Mutating an antibody Fv against a DUF2442 domain-containing protein

The surface covered by this antibody Fv, on a DUF2442 domain-containing protein from Pseudomonadota, consisted of a short helix, two strand segments and nearby loops. It mixed charged side chains with methionine, leucine and proline. All structures and effects described here were computed, and none was confirmed by experiment.

Target sequence: MHTHANAEEDRTPEIIPPITPSAPWRVREVEPRPQFRLWVRFNDGTEGDVDMAGLVRSSGAGVFAALRDEMLFRQVRLECGAVTWPGDLDLAPDAMYEAIKVHGEWVVE

Starting Fv: VH: QVQLVQSGAEVKKPGESLKISCKGSGYTSTYDAIGWVRQKPGKGLEWVGIIFLDDGLTRYSPSFQGLVTFSADKSSSTAYLQWSSLQASDTAIYYCARGILGSPISGMEVWGQGTTVTVSS VL: QSVLTQPPSASGTPGQRVTISCSGGSSSIGKGYVNWYQQLPATAPKLLIYNNDRRASGVSDRFSGSKSGTSASLAISGLQSVDEADYFCAALDTSTAVILFGGGTKLTVL

The two are predicted to dock like this:
């Protein structure tokens, strides 16, 4: 769910949580760290680390092999609540959210 | 609130060394990056390169590789640009800048006031 | 030496819409994100547009950016005399991990 859907107002008289136009698994902040790591915070305040070293260095890196250039890895940004890099590389925020919600981190393999 | 304050103007002769500074304040993080941009008199903007303050990782534009050196003092949030031997062609204004999304490449929202370097015999 | 190409000048009259073009390559504008800067005389540049089409904080909605293929465009609607300035595009070249700037466009408001 996108933040652009505009928040809906509360609808129930007693127990309606605020309308949630944005999904909790949308990333609100991202910061690159040395050694192919990220720190992220989600819309619901959940935060944790993403360790991409295994993926990026592996022979099975695929399109992520470009991120072996640490300077390109450091150009990480957010687009529509998803972690992205130049060249249209991104990480699925739902898998990231689930791992961080449960374990405080996501080791990407 | 985030500010970058650069060291004052410099008048130098060819062959002299120089180190200019860019001090940040209002940061919430130590992993930020500083970009350097040159503007020669009457000319456009040129990318000099980038340094990350947390671990000193750098990337220079090819035309500046070997001509300048970046450094940083993480504890004082200060980035430096230096020459070992200035040339007249180094005469320019040098800006430092930082980005909205942590990197200047994502957009240089905060700029220092610029340091004017004049190199003449 | 890779650079982005801009027209050296542009002009318009108050109230008009003006566009400034920026041409690059597949590894720069094609894959990278385009930023636009305004520079008033004797001042540091100011970020107008980032990430192709996002306005920086405090920038009037008269400014808009777009990208198609290896070209980008800055549009200024409702032109005002205060818009007279130099305008620069910039993009990351993903093959070298450095920023390329355009040569700049001097906008004159007649």
């Amino acid at each position: 769910m996108h933040t652009h859907a505009n928040a809906e107002e509360d609808r129930t008289p007693e127990i309606i949580p605020p309308i949630t136009p944005s999904a909790p698994w949308r990333v609100r902040e991202v910061e690159p760290r040395p050694q192919f790591r990220l720190w992220v915070r989600f819309n619901d305040g959940t935060e944790g680390d993403v360790d991409m070293a295994g993926l990026v260095r592996s022979s099975g890196a695929g399109v992520f092999a470009a991120l072996r250039d640490e300077m390109l890895f450091r150009q990480v940004r957010l687009e529509c609540g998803a972690v992205t890099w130049p060249g249209d590389l991104d990480l699925a925020p739902d898998a990231m959210y689930e791992a961080i919600k449960v374990h405080g981190e996501w080791v990407v393999e | 609130q985030v500010q970058l304050v650069q060291s004052g103007a410099e008048v130098k002769k060819p062959g002299e060394s120089l180190k200019i500074s860019c001090k940040g304040s209002g940061y919430t993080s130590t992993y930020d990056a500083i970009g350097w941009v040159r503007q020669k008199p009457g000319k456009g903007l040129e990318w000099v390169g980038i340094i990350f303050l947390d671990d000193g990782l750098t990337r220079y534009s090819p035309s500046f590789q070997g001509l300048v050196t970046f450094s940083a003092d993480k504890s004082s949030s200060t980035a430096y640009l230096q020459w070992s031997s200035l040339q007249a062609s180094d005469t320019a204004i040098y800006y430092c800048a930082r980005g909205i999304l942590g990197s200047p490449i994502s957009g240089m929202e905060v700029w220092g006031q610029g340091t004017t370097v004049t190199v003449s015999s | 030496q890779s650079v982005l190409t801009q027209p050296p000048s542009a002009s318009g009259t108050p109230g008009q819409r003006v566009t400034i073009s920026c041409s690059g390559g597949s590894s720069s504008i094609g894959k990278g994100y385009v930023n636009w800067y305004q520079q008033l005389p004797a001042t540091a540049p100011k970020l107008l547009i980032y990430n192709n089409d996002r306005r920086a904080s405090g920038v009037s909605d008269r400014f808009s950016g777009s990208k198609s293929g290896t070209s980008a465009s800055l549009a200024i609607s409702g032109l005002q005399s205060v818009d007279e300035a130099d305008y620069f595009c910039a993009a990351l070249d993903t093959s070298t991990a450095v920023i390329l700037f355009g040569g700049g466009t001097k906008l004159t408001v007649l």

Numbering runs sequentially along each chain. Antibody residues are marked heavy or light, and unmarked residues belong to the target. Each mutant was made from, and compared with, the best design so far, called the parent.

Heavy p.Tyr31Ile/p.Leu57Phe was predicted to weaken binding severely. In the parent, heavy Tyr31 in CDR-H1 grazed Glu31, Pro32 and Arg33, while heavy Leu57 in CDR-H2 rested against Glu70, Met71 and Arg74 on the helix. The mutant could not be placed reliably, so its contacts offered no explanation.

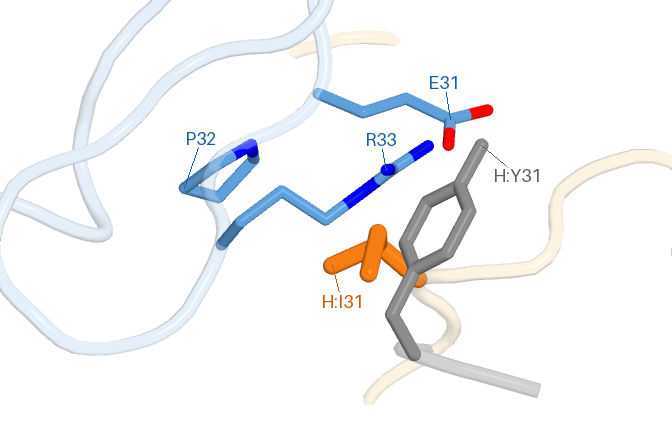
Heavy p.Tyr31Ile, with the old side chain gray, the new one orange, and target Glu31, Pro32 and Arg33 blue. Here and below, any dashes link polar atoms that lie close in one sampled model; the text counts only contacts that most of the models share.

Heavy p.Leu57Phe with light p.Leu92Ile ranked lower. The phenylalanine kept the same helix partners, and light Ile92 in CDR-L3 reached Leu72 and Gln75 as well as Pro86. However, the Fv shifted, separating heavy Phe52 from Met71 and breaking the salt bridge between heavy Asp54 and Arg74. Those losses may have outweighed the added packing.

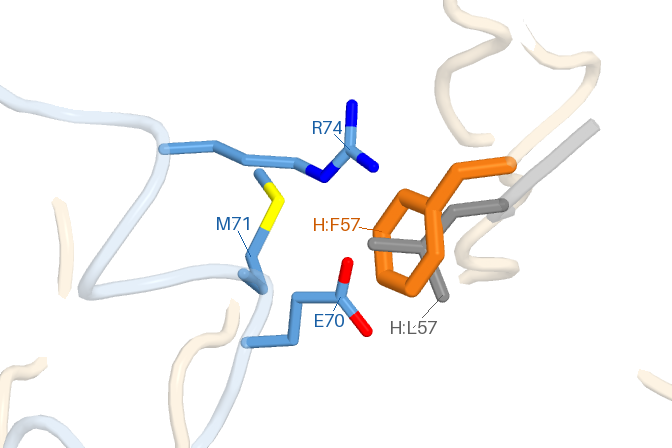
Heavy p.Leu57Phe beside target Glu70, Met71 and Arg74.

The predicted effect of heavy p.Phe52Leu/p.Leu101Glu was negative. Heavy Leu52 still met Met71 and Arg74, but heavy Leu57 lost Arg74, suggesting that the aromatic ring had helped organize this patch. In CDR-H3, heavy Glu101 only brushed Arg77, as the leucine had, and formed no salt bridge.

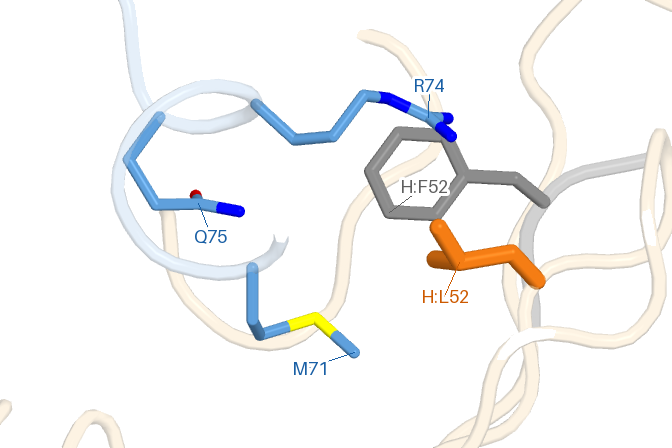
Heavy p.Phe52Leu with target Met71, Arg74 and Gln75.

Heavy p.Ser103Leu/p.Ser106Lys ranked far lower. Heavy Ser103 had hydrogen-bonded to Gln75, and heavy Ser106 had lain at the edge of Arg77. No dependable pose emerged, so crowding in CDR-H3 or repulsion between the lysine and Arg77 remained guesses.

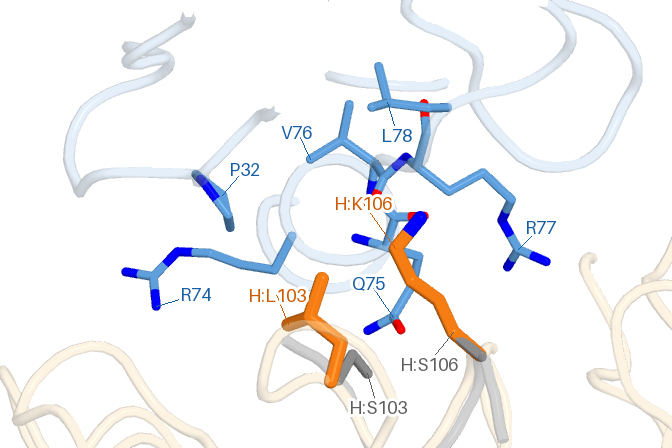
Heavy p.Ser103Leu/p.Ser106Lys laid onto the parent's pose, with target Pro32 and Arg74 through Leu78.

Heavy p.Asp54Tyr/p.Leu101Pro with light p.Thr94Ile was predicted to improve binding and became the parent. Heavy Tyr54 traded the aspartate's salt bridge to Arg74 for packing against Pro34. Light Ile94 settled against Leu72, which the threonine had scarcely reached, while heavy Pro101 gave up a faint contact with Arg77. Gln75 lost its hydrogen bond to heavy Ser103 but gained contact with light Leu92. Nonpolar packing plausibly repaid the lost polar bonds, though no single mutation could be credited.

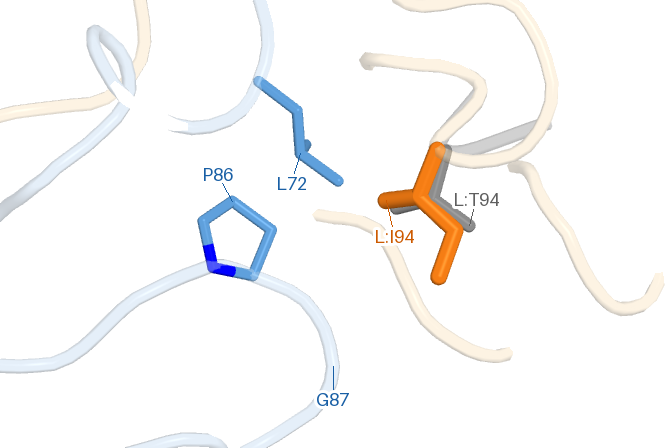
Light p.Thr94Ile near target Leu72, Pro86 and Gly87.

For heavy p.Leu57Thr/p.Gly102Ser, the predicted effect was strongly negative. The shorter threonine lost the leucine's helix contacts, and the serine held none of the glycine's glancing contacts with Val30, Val76 and Arg77. The Fv moved and heavy Ile50 left Met71, consistent with a loosened grip on the helix.

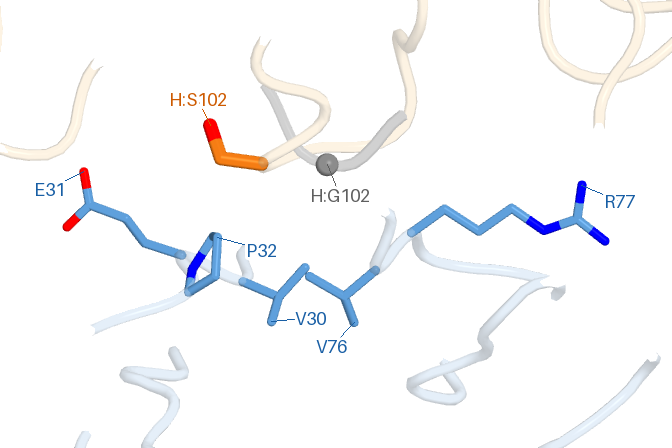
Heavy p.Gly102Ser with target Val30, Glu31, Pro32, Val76 and Arg77.

Heavy p.Leu57Asn/p.Ile105Lys was predicted to impair binding. Heavy Asn57 retained only a marginal contact with Glu70, and heavy Lys105 lost the isoleucine's packing against Gln75. Although heavy Tyr31 picked up Pro32, replacing two hydrophobic contacts with polar side chains probably cost more.

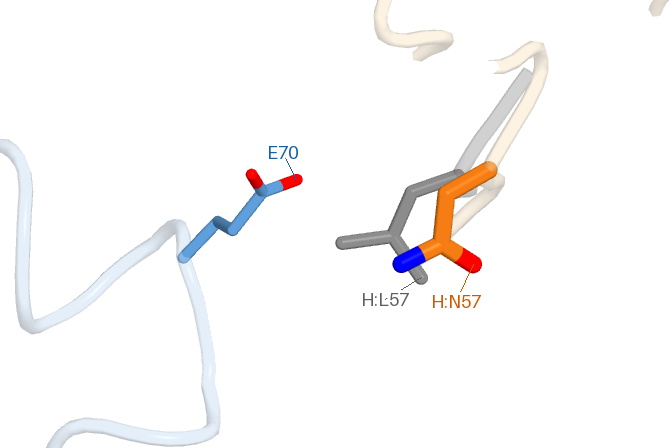
Heavy p.Leu57Asn near target Glu70, with the parent laid onto the new pose.

Heavy p.Thr58Asn with light p.Ala97Val ranked higher, and both mutations were carried forward. The valine in CDR-L3 covered Met71 and Leu72, whereas alanine had reached only Met71. Heavy position 58 stayed at the fringe of Met71. Elsewhere, light Asn51 gained a hydrogen bond to Arg77 and light Ile94 lost Leu72. A better hydrophobic fit by the valine seemed the likeliest explanation, although it was not tested alone.

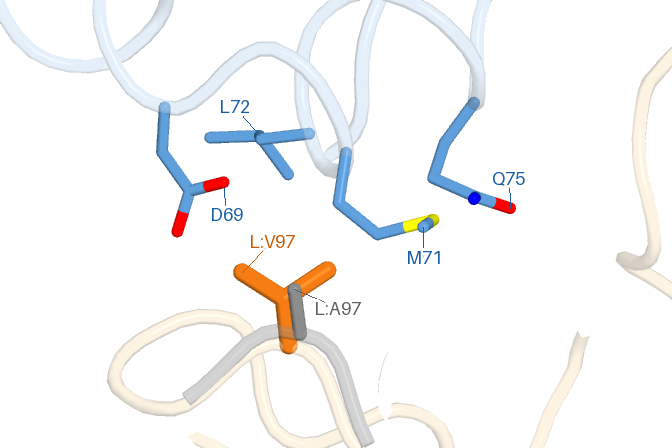
Light p.Ala97Val beside target Asp69, Met71, Leu72 and Gln75.

Heavy p.Tyr54Phe/p.Leu57Asp was predicted to diminish binding. Heavy Phe54 no longer held Pro34, and heavy Asp57 exchanged broad helix packing for a salt bridge to Arg74. Heavy Thr30 gained a backbone hydrogen bond to Arg74, heavy Tyr31 met Glu31, and heavy Asp55 escaped the like charge of Glu70. Apparently these gains could not replace the lost packing.

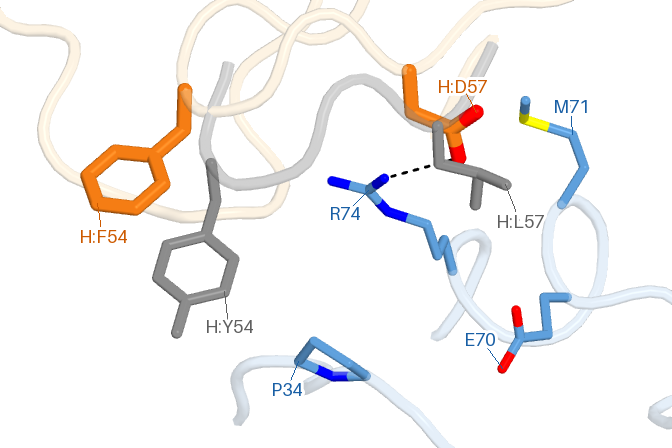
Heavy p.Tyr54Phe/p.Leu57Asp with target Pro34, Glu70, Met71 and Arg74.

Combining heavy p.Tyr31Leu/p.Asp55Gln with light p.Tyr33Leu had a negative predicted effect. Heavy Leu31 lost Arg33, and heavy Gln55 replaced the Arg74 salt bridge with a hydrogen bond and packing. In CDR-L1, light Leu33 kept Arg77 but dropped Pro86. Heavy Tyr54 and light Asn51 also lost their partners, which a new backbone hydrogen bond from heavy Ile105 to Gln75 seemingly failed to offset.

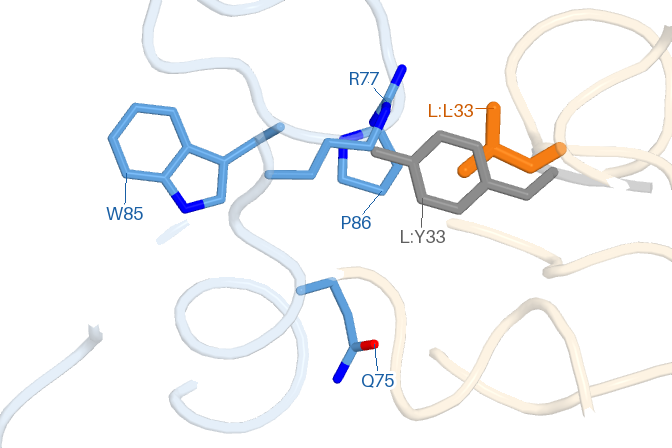
Light p.Tyr33Leu near target Gln75, Arg77, Trp85 and Pro86.

Heavy p.Tyr54Arg with light p.Tyr33Ser ranked about level with the parent, which was retained. The arginine lost Pro34, while the serine swapped packing against Arg77 and Pro86 for a hydrogen bond to Arg77. Light Asn51 lost its own bond to that residue. The serine's bond may have compensated, and neither tyrosine appeared indispensable.

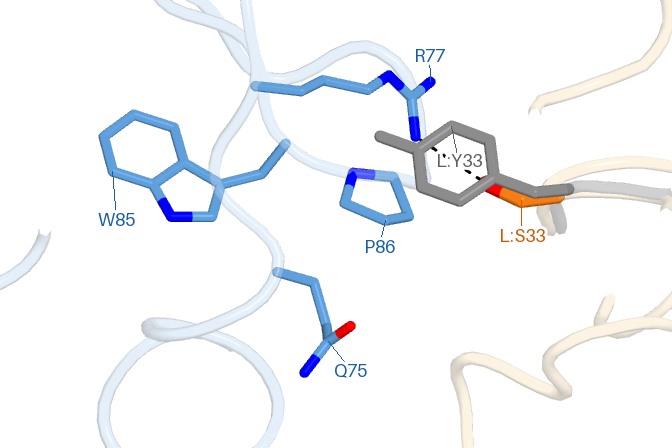
Light p.Tyr33Ser near target Gln75, Arg77, Trp85 and Pro86.

Heavy p.Gly99Ile/p.Ser103Asn was predicted to strengthen binding, and this mutant became the parent. Heavy position 99 made no lasting target contact before or after, and heavy Asn103 touched Arg77 less than the serine had. The gains lay between them: heavy Pro101 met Pro32, and heavy Gly102 formed a hydrogen bond with Val76, backbone to backbone. The mutations may therefore have acted by reshaping CDR-H3.

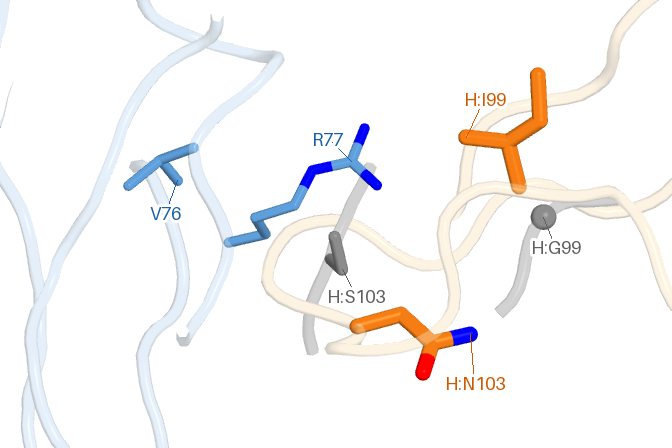
Heavy p.Gly99Ile/p.Ser103Asn with target Val76 and Arg77.

Heavy p.Asn58Asp/p.Gly102Ser ranked lower. Heavy position 58 still only skimmed Met71, but heavy Ser102 leaned against Glu31 and lost the Val76 bond. Light Lys31 regained a backbone bond to Gly87. Glycine allows backbone shapes that other residues resist, which may have mattered here.

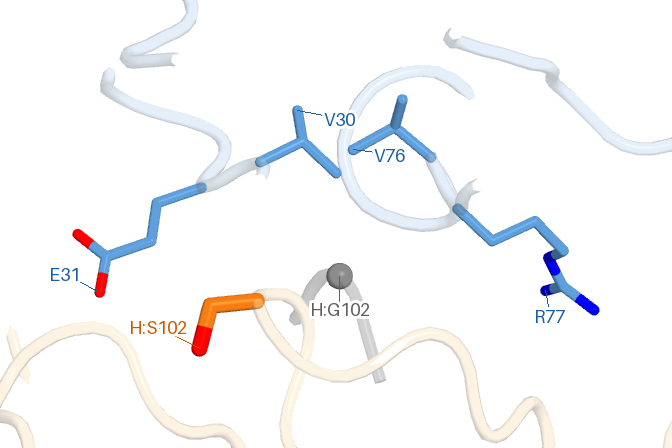
Heavy p.Gly102Ser beside target Val30, Glu31, Val76 and Arg77.

Light p.Tyr33Asp/p.Val97Leu was predicted to weaken binding. The tyrosine had lain against Arg77 and hydrogen-bonded to Glu79, whereas the aspartate made only a salt bridge to Arg77. Light Leu97 kept Met71 and Leu72. An acid near Glu79, or the leucine's extra bulk, could have been responsible.

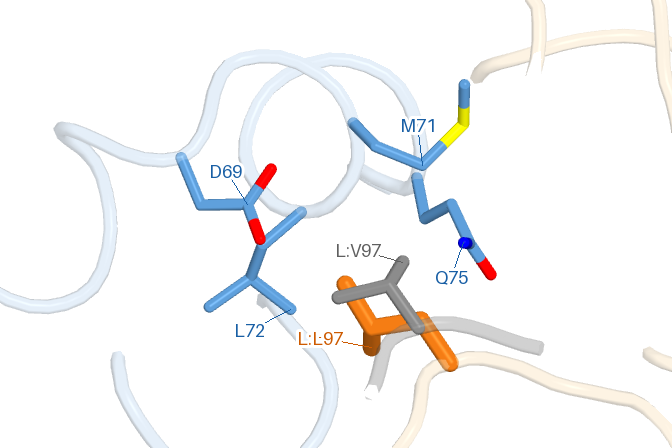
Light p.Val97Leu with target Asp69, Met71, Leu72 and Gln75.

The predicted effect was negative for heavy p.Arg59Gly with light p.Tyr33Met. Glycine removed a CDR-H2 side chain that both paired with the charge of Asp69 and covered Met71. Light Met33 lost Arg77 and hardly reached Glu79. Either loss could have contributed.

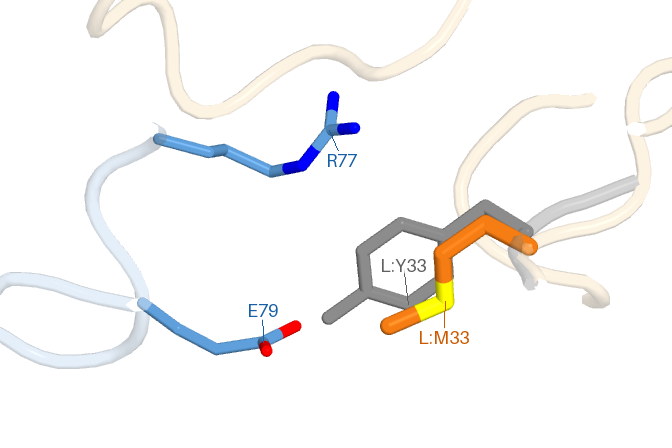
Light p.Tyr33Met beside target Arg77 and Glu79.

Heavy p.Ile50Thr with light p.Ile94Leu was predicted to impair binding. The smaller, more polar threonine largely lost the isoleucine's contact with Met71, while light position 94 kept Pro86 and heavy Tyr31 gained Glu31. Poorer burial of the methionine was the most plausible cause.

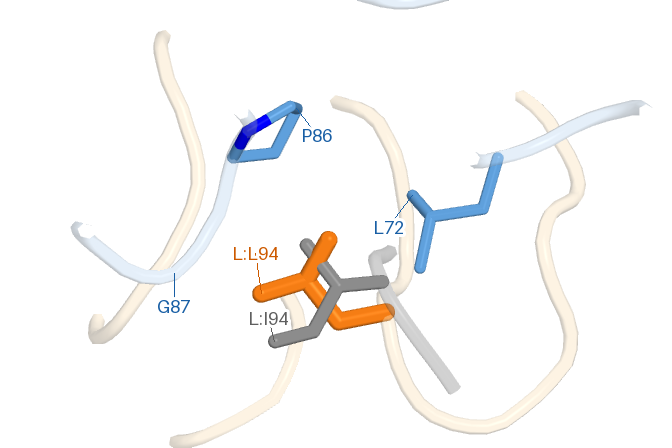
Light p.Ile94Leu near target Leu72, Pro86 and Gly87.

Heavy p.Gly102Thr with light p.Val97Ser ranked much lower. Heavy Thr102 pressed against Val30 and Glu31 and forfeited the Val76 backbone bond. Light Ser97 hydrogen-bonded to Asp69 and kept Met71 but lost Leu72. Added light-chain contacts with Leu72, Pro86 and Gly87 apparently could not make up for these losses.

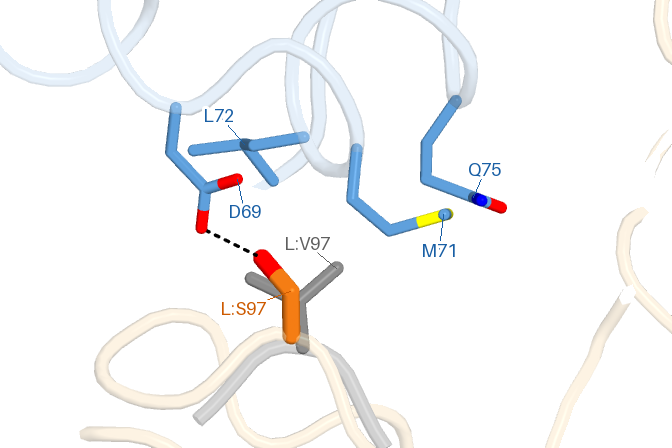
Light p.Val97Ser with target Asp69, Met71, Leu72 and Gln75.

The best design overall carried heavy p.Asp54Tyr/p.Thr58Asn/p.Gly99Ile/p.Leu101Pro/p.Ser103Asn and light p.Thr94Ile/p.Ala97Val. It ranked far higher than the starting Fv, and its interface was predicted with confidence.

Final Fv: VH: QVQLVQSGAEVKKPGESLKISCKGSGYTSTYDAIGWVRQKPGKGLEWVGIIFLYDGLNRYSPSFQGLVTFSADKSSSTAYLQWSSLQASDTAIYYCARIIPGNPISGMEVWGQGTTVTVSS VL: QSVLTQPPSASGTPGQRVTISCSGGSSSIGKGYVNWYQQLPATAPKLLIYNNDRRASGVSDRFSGSKSGTSASLAISGLQSVDEADYFCAALDISTVVILFGGGTKLTVL

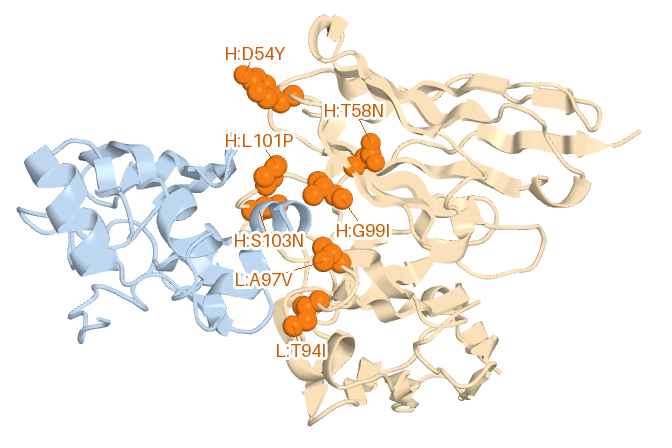
The final complex, with the target pale blue, the Fv pale orange and side chains that differ from the start as orange spheres.

Because mutations always came in groups, preferences at single positions remained inferences. The predictions chiefly favored hydrophobic cover around target Met71 and Leu72, supplied by heavy Ile50, heavy Phe52, heavy Leu57 and light Val97. Salt bridges from heavy Arg59 to Asp69 and from heavy Asp55 to Arg74 flanked that patch. On the strands, they favored glycine at heavy 102 for the Val76 backbone bond, with the rings of heavy Pro101, heavy Tyr31 and heavy Tyr54 along Pro32 to Pro34. Aliphatic light Leu92 and light Ile94 suited Pro86, and a hydroxyl-bearing tyrosine or serine suited light 33 beside Arg77. The predictions disfavored mutants that replaced heavy Leu57, added a side chain at heavy 102, made the surroundings of Met71 more polar, or gave up existing packing for a new salt bridge.